# A helical minibinder against a Vulcanisaeta MIP18-like protein

The starting design was a 65-residue minibinder that laid two helices against the target, a MIP18 family-like domain-containing protein from an unclassified Vulcanisaeta.

Target sequence: MIHENAKGDTNDEINFITNISNNDIIKKLIAIFRAINDPEIPINIYDLGLIYEVSLINNELRIKMTLTAVGCPYWNQIFDEMKKNIINALGNILNINNINIELIIDPPWTPIRMTKYGREMYKTLYGFDPAEQWLKERNEFEEEQEEI

Starting design: SEAVIRILEETLEKLEAIEVDLWDRYREAARAGSPETAELFAAFRHVHDWILLTRRRLRELRAAQ

Predicted starting complex, target first:
């Protein structure tokens, strides 16, 4: 789910749902997420579009996110690092006393959720735009399933 | 470019370490009949496929230099 700016195209659009309205806080959150890479793909979790929602409710910061590879045990270490970094940067400012990370498997992640910058990084690394490739494969699959 | 090659080489080294660890965990879980055995094998296969893809990409980039 994407939170778009009202004024024109930018590469830095907010791509998660949030009840936090302070832009400086949002920028700090994004910077923290951008410092954390996926265990398999050397691209950060924000630009991969893995963060679905960030909410502050009753001094608890709630993060709904997904993974590109379900079952990989290395995500626990990444979650602990993310929590520590958030507390260090924002704990006093937001009066956070708990951080809850909820793993969302449905809807499953697709490369359509990647930011424009994330797709450019992927194309530089691997030689193609993953969102364009995913759409092409989906369209071919749907055409193969059509009747008569 | 040399920068992309270096990034992928570092990624490959990390993935190879993860693959070894996942294989060891899978073997222990399989011996014990643990319920996570299937998930560990799927994670191993996923990482293995990424290793193959990364090696192929590195060969392509090095050949283009």
């Amino acid at each position: 789910m994407i939170h778009e700016n009202a004024k024109g195209d930018t590469n830095d659009e907010i791509n998660f749902i949030t009840n936090i309205s302070n832009n400086d806080i949002i920028k700090k959150l994004i910077a923290i997420f951008r410092a954390i890479n996926d265990p398999e793909i050397p691209i950060n979790i924000y630009d991969l579009g893995l963060i679905y929602e960030v909410s502050l409710i009753n001094n608890e910061l709630r993060i709904k996110m997904t993974l590109t590879a379900v079952g990989c045990p290395y995500w626990n270490q990444i979650f602990d690092e993310m929590k520590k970094n958030i507390i260090n940067a924002l704990g006093n400012i937001l009066n956070i006393n708990n951080i809850n990370i909820e793993l969302i498997i449905d809807p499953p992640w697709t490369p359509i959720r990647m930011t424009k910058y994330g797709r450019e990084m992927y194309k530089t690394l691997y030689g193609f735009d993953p969102a364009e490739q995913w759409l092409k494969e989906r369209n071919e699959f749907e055409e193969e399933q059509e009747e008569i | 470019s040399e920068a992309v090659i270096r990034i992928l080489e570092e990624t490959l080294e990390k993935l190879e370490a993860i693959e070894v660890d996942l294989w060891d965990r899978y073997r222990e879980a399989a011996r014990a009949g643990s319920p996570e055995t299937a998930e560990l094998f799927a994670a191993f296969r996923h990482v293995h496929d990424w290793i193959l893809l990364t090696r192929r990409r590195l060969r392509e980039l090095r050949a283009a230099q």

All structures and binding effects described here were computed, not measured.

On the binder's first helix, Val4, Ile7 and Leu8 gathered around target Leu125, while Thr11 and Leu15 met the target loop carrying Glu40 and Pro42. Binder residues from Ile18 to Arg25 covered target Pro73 and Tyr74. From the second helix, His46 hydrogen-bonded to target Glu40, and Trp50, Leu53 and Arg57 lay against target Tyr126. Mutations below are all in the binder.

## Round 1: D21S + R57M

D21S + R57M sharply decreased predicted affinity. Binder Asp21 had hydrogen-bonded to target Tyr74, and Arg57 to the backbone of target Leu125. The variant could not be placed reliably, and either loss may have been responsible.

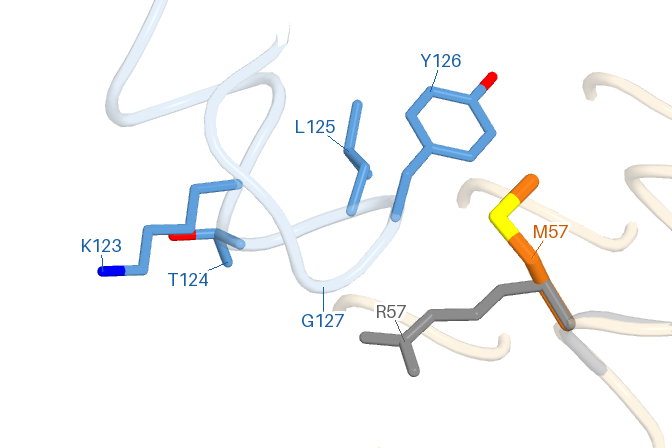
R57M near target Leu125 and Tyr126, overlaid on the earlier pose, with the old side chain gray, the new one orange and target residues blue. Each close-up shows one of several predicted models, with close polar atoms joined by dashes; the discussion ignores those that don't recur across predictions.

## Round 2: F44Y

Predicted affinity increased with F44Y, which became the running best. Neither ring made lasting contact with the target, so the contacts do not explain the gain.

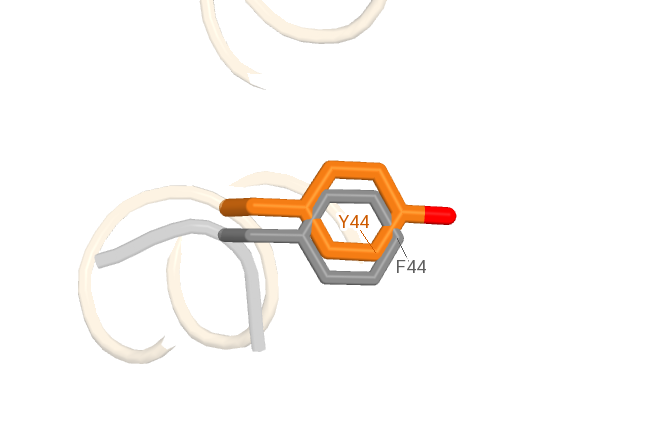
F44Y, with no target residue close enough to draw.

## Round 3: I18R + L22V

I18R + L22V increased predicted affinity and was carried forward. Like the isoleucine, binder Arg18 lay against target Tyr74, but it also reached Pro39 and hydrogen-bonded to its backbone. Binder Val22 added Tyr74 to the leucine's contact with target Pro73, while Val47 left Glu40. The extra reach to the loop may have helped, though the mutations came together.

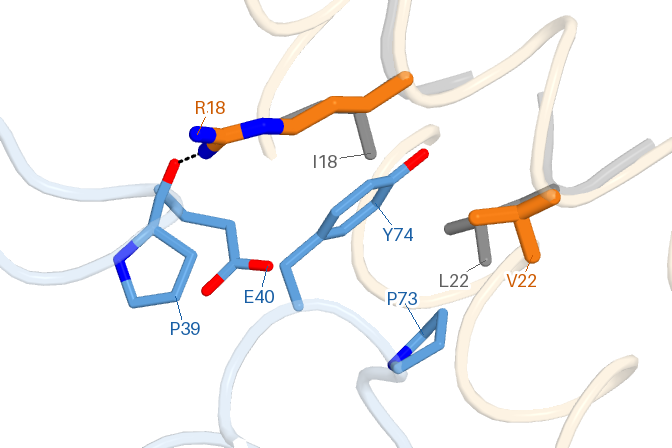
I18R and L22V with target Pro39, Glu40, Pro73 and Tyr74.

## Round 4: T11N + E39A

With T11N + E39A, predicted affinity increased again, and both were kept. Binder Asn11 retained the threonine's contact with target Pro42 and added a hydrogen bond to the Glu40 backbone, a natural partner for an amide. Binder Val47 returned to Glu40, and position 39 only grazed target Gly71 before and after. The new bond is a plausible but unisolated cause.

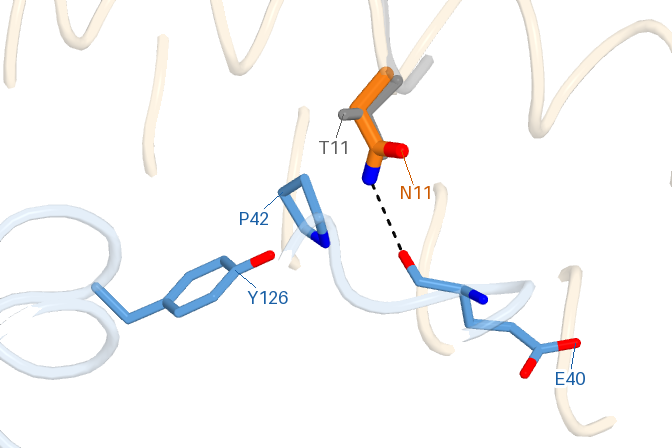
T11N beside target Glu40, Pro42 and Tyr126.

## Round 5: V4A + L8Y

A large decrease in predicted affinity followed V4A + L8Y, and no reliable pose emerged. Both original binder residues had touched target Leu125, with Leu8 also meeting Tyr126. Shrinking one and enlarging the other may have spoiled a close hydrophobic fit.

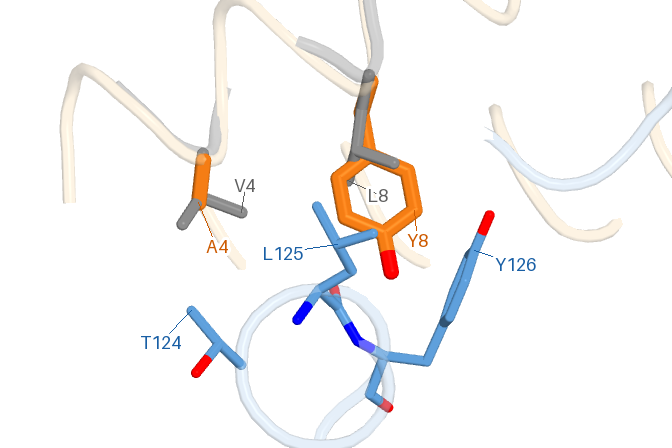
V4A and L8Y near target Leu125 and Tyr126, overlaid on the earlier pose.

## Round 6: L15K + H46V

L15K + H46V greatly decreased predicted affinity. Binder Lys15 kept the leucine's contact with target Glu40 and bonded to its backbone, but Asn11 lost its own bond there. Binder Val46 only brushed target Glu40 and Ala69, where histidine had rested. One backbone bond was thus traded for another while packing thinned.

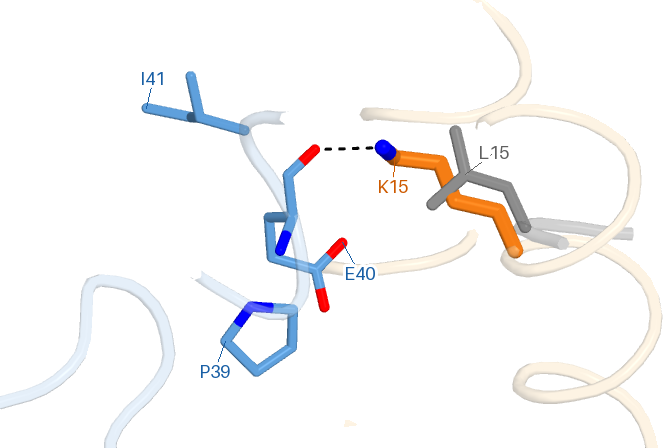
L15K beside target Pro39, Glu40 and Ile41.

## Round 7: L8I

L8I alone decreased predicted affinity steeply, leaving no dependable pose. Isoleucine is as hydrophobic as leucine but branches nearer the backbone, which suggests that shape matters against target Leu125 and Tyr126.

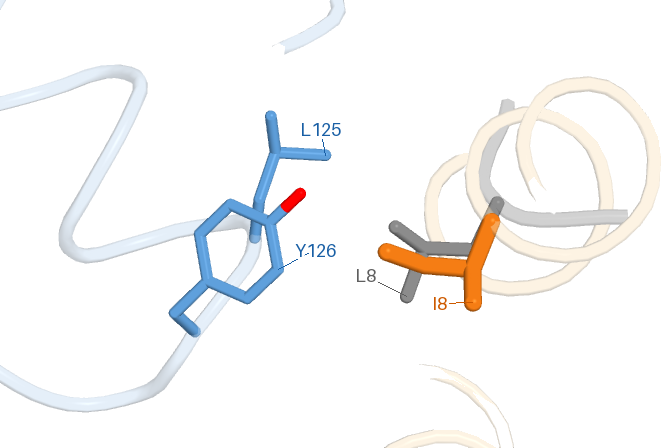
L8I beside target Leu125 and Tyr126.

## Round 8: A39I + L40M

Predicted affinity was essentially unchanged by A39I + L40M, so neither was kept. Binder Ile39 pressed more fully than alanine on target Gly71, while Met40 gave up the leucine's contact with Pro73 and only skimmed Gly71. The effects may have cancelled.

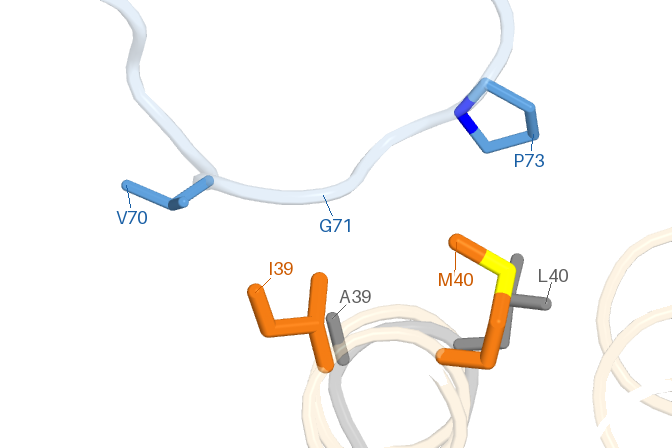
A39I and L40M near target Val70, Gly71 and Pro73.

## Round 9: N11H

N11H decreased predicted affinity. Histidine preserved the bond to the target Glu40 backbone and touched both Glu40 and Pro42, but binder Ile7 lost Pro42 and Val47 lost Glu40. The bulkier ring may have disturbed its neighbours' packing.

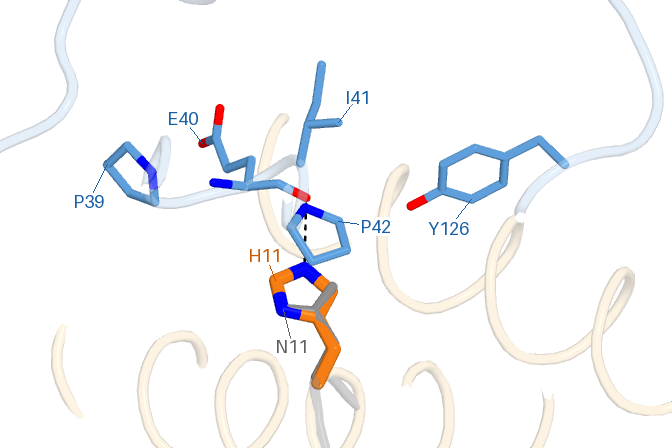
N11H against the target loop from Pro39 to Pro42, with Tyr126.

## Round 10: L15K + H46F

For L15K + H46F, predicted affinity decreased heavily. Binder Lys15 again bonded to the target Glu40 backbone, Phe46 added Thr68 to the histidine's contacts, and Arg18 formed a salt bridge with Glu40. However, binder Val22 lost target Tyr74 and Trp50 lost Glu40. Lys15 is a suspect common to this round and round 6, but His46 was replaced in both.

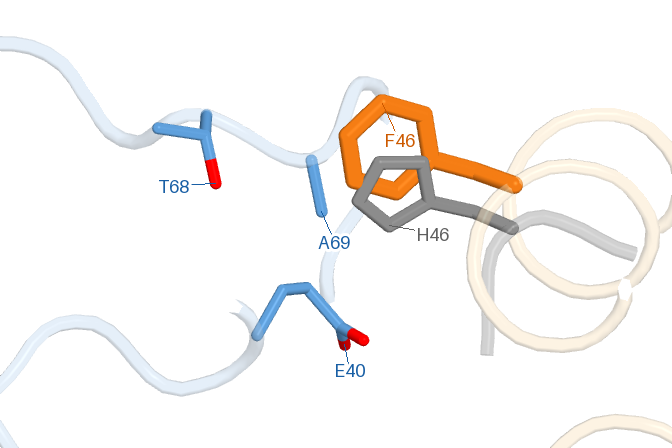
H46F with target Glu40, Thr68 and Ala69.

## Round 11: N11L

N11L produced a large decrease in predicted affinity. Leucine still touched target Pro42, but its side chain cannot hydrogen-bond to the Glu40 backbone. Binder Ile7 also left Pro42, and a new bond from Thr54 to target Tyr126 apparently did not compensate.

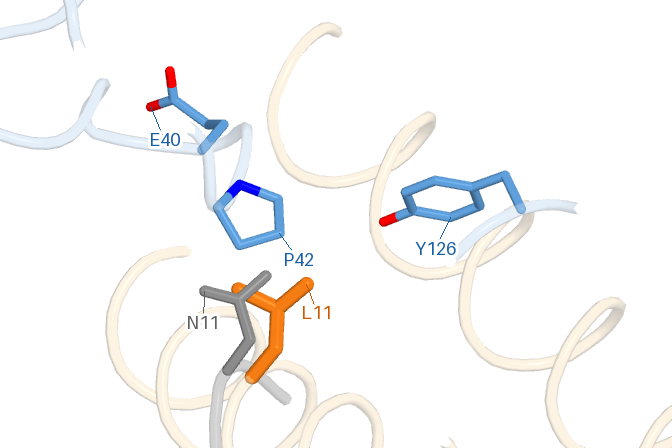
N11L near target Glu40, Pro42 and Tyr126.

## Round 12: V22L

Restoring leucine with V22L left predicted affinity about level, and valine stayed. Both covered target Pro73 and Tyr74, which hints that I18R supplied the gain in round 3.

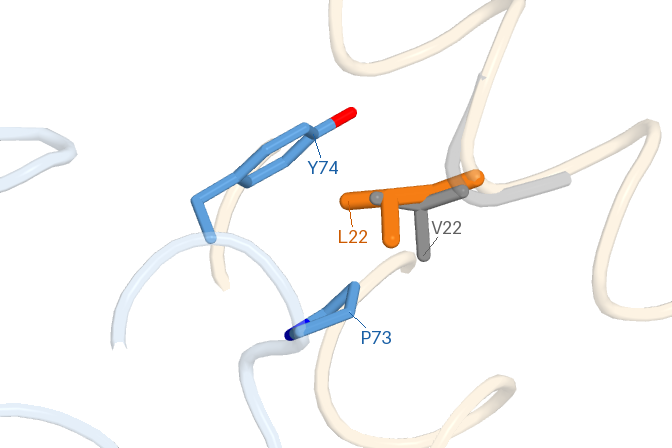
V22L over target Pro73 and Tyr74.

## Round 13: R18F

R18F made little difference to predicted affinity and was not adopted. Phenylalanine gave up the bond to target Pro39 and spread over Glu40, Cys72, Pro73 and Tyr74. Binder His46 and the Val47 backbone gained hydrogen bonds to Glu40, while Val22 and Val47 lost packing. Broad aromatic contact seems able to stand in for arginine's bond.

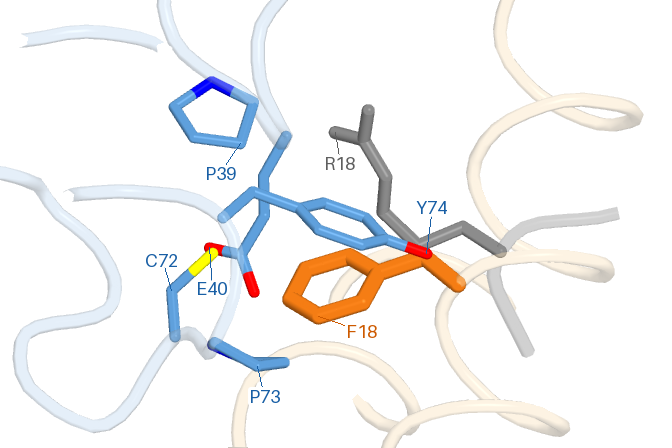
R18F among target Pro39, Glu40, Cys72, Pro73 and Tyr74.

## Round 14: N11K + R18M

Predicted affinity decreased drastically with N11K + R18M, and the binder took a different pose. Its Lys11 bonded to the target Asp38 backbone and touched Pro39, while Met18 moved to Pro42, Leu125 and Tyr126. Losing both original backbone bonds together may have loosened the helix's alignment.

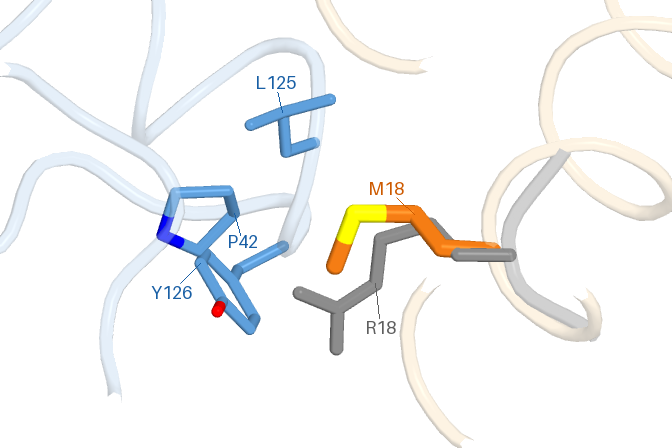
R18M near target Pro42, Leu125 and Tyr126, with the old binder laid onto the new pose.

## Round 15: W50R

W50R increased predicted affinity and became the running best. Arginine gave up the tryptophan's contact with target Glu40, kept Ile41, Tyr122 and Tyr126, and added a hydrogen bond to Tyr122. Binder Arg57 also gained a bond to the target Thr124 backbone. A long side chain with a polar tip probably suits these tyrosines, which offer both rings and hydroxyls.

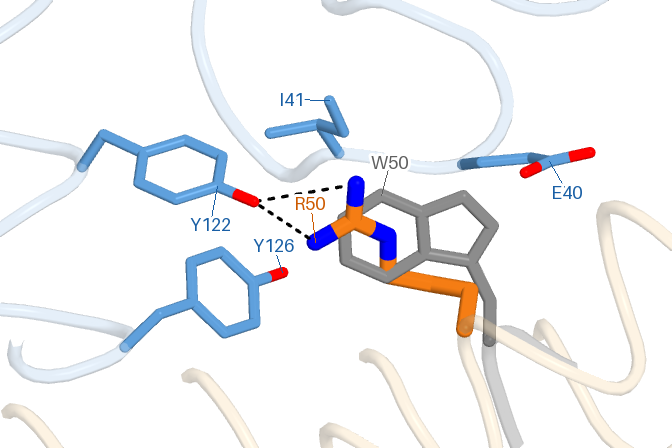
W50R with target Glu40, Ile41, Tyr122 and Tyr126.

## Round 16: A39L + A43R

A39L + A43R decreased predicted affinity despite new contacts. Binder Leu39 sat more firmly on target Val70 and Gly71, Arg43 bonded to the Gly71 backbone and reached Cys72, and Arg50 bonded to Tyr126. But binder Val22 and Leu40 both left target Pro73, and Val22 also left Tyr74. Added bulk may have pushed this end of the binder away.

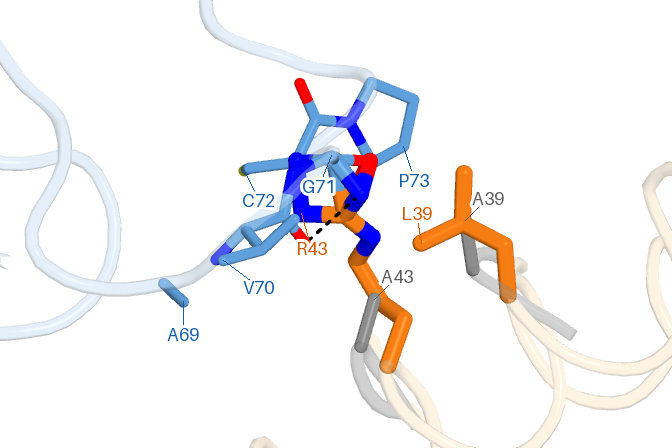
A39L and A43R along the target loop from Ala69 to Pro73.

## Round 17: L8K + A43G

With L8K + A43G, predicted affinity decreased severely and the pose became uncertain. Lysine brought charge to the binder position facing target Leu125 and Tyr126. Glycine removed the methyl that had touched target Gly71, and it tends to weaken helices. Either could explain the result.

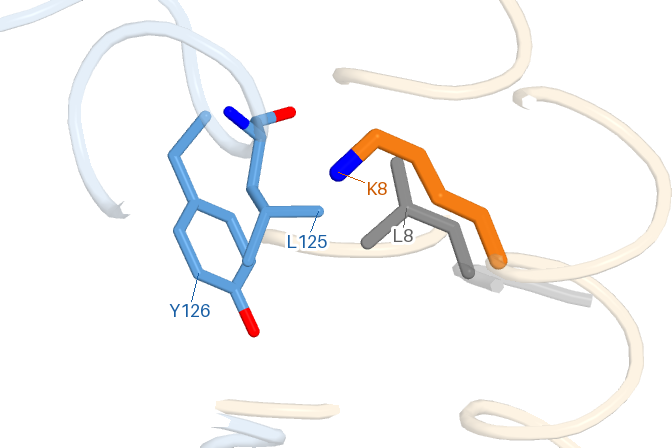
L8K near target Leu125 and Tyr126, overlaid on the earlier pose.

## Round 18: A39M + V47A

A39M + V47A held predicted affinity roughly steady and was not carried forward. Binder Met39 made fuller contact with target Val70 and Gly71, position 47 stayed marginal at Glu40, and Arg50 lost Tyr126. Extra packing from position 39 again came without a net gain.

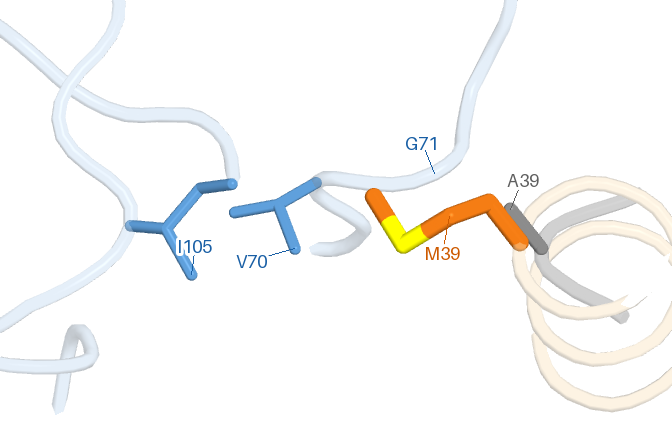
A39M near target Val70, Gly71 and Ile105.

## Round 19: N11L

Repeated with Arg50 now present, N11L decreased predicted affinity, though less severely. The bond to the target Glu40 backbone vanished again, and binder Leu8 left Leu125. Binder Arg50 exchanged packing against target Tyr126 for a hydrogen bond to it.

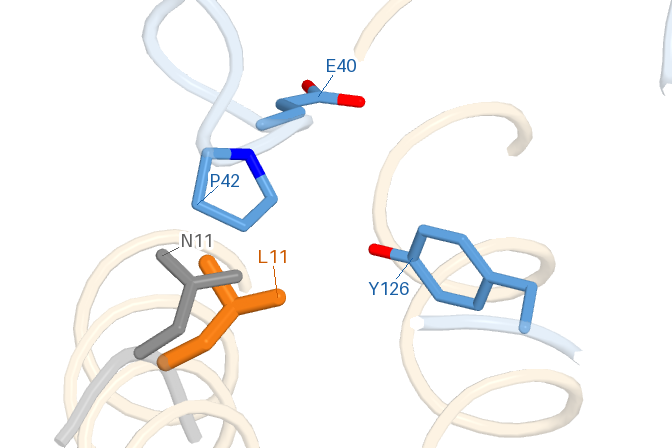
N11L in the Arg50 design, near target Glu40, Pro42 and Tyr126.

## The final design

The best design overall came from round 15 and carried T11N + I18R + L22V + E39A + F44Y + W50R. Its predicted affinity was far above that of the start, and its interface was modelled with confidence.

Final design: SEAVIRILEENLEKLEAREVDVWDRYREAARAGSPETAALFAAYRHVHDRILLTRRRLRELRAAQ

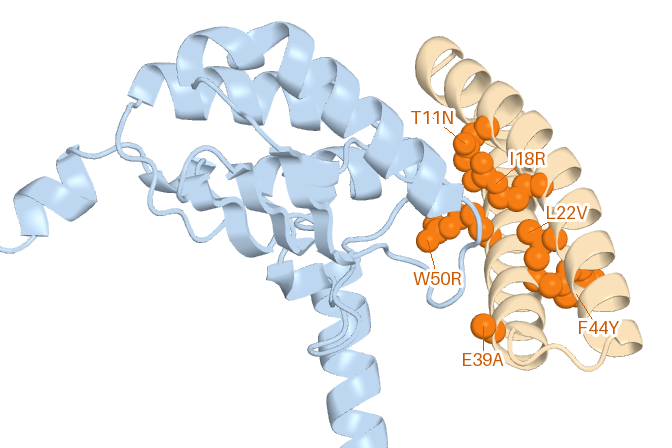
The final complex, with the target pale blue, the binder pale orange and side chains that differ from the start as orange spheres.

## What this target wants

At target Leu125 and Tyr126, the predictions favor a close hydrophobic fit, with leucine at binder position 8; even isoleucine was poorly tolerated. They prefer arginine to tryptophan at binder position 50, where it both packs and bonds to target Tyr122.

Along the target loop from Pro39 to Pro42, they favor a compact hydrogen-bonding residue at binder position 11, with asparagine ahead of histidine and leucine. Binder position 18 accepts arginine or phenylalanine, and position 22 accepts valine or leucine over target Pro73 and Tyr74. Tyrosine is favored at binder position 44 for reasons the contacts leave open.

Binder Val4, Leu15, Asp21, His46 and Arg57 are sensible to keep, although each was changed only within a pair. The predictions give no reason to enlarge binder position 39, and they caution against bulk near target Gly71, or any new contact that costs existing packing.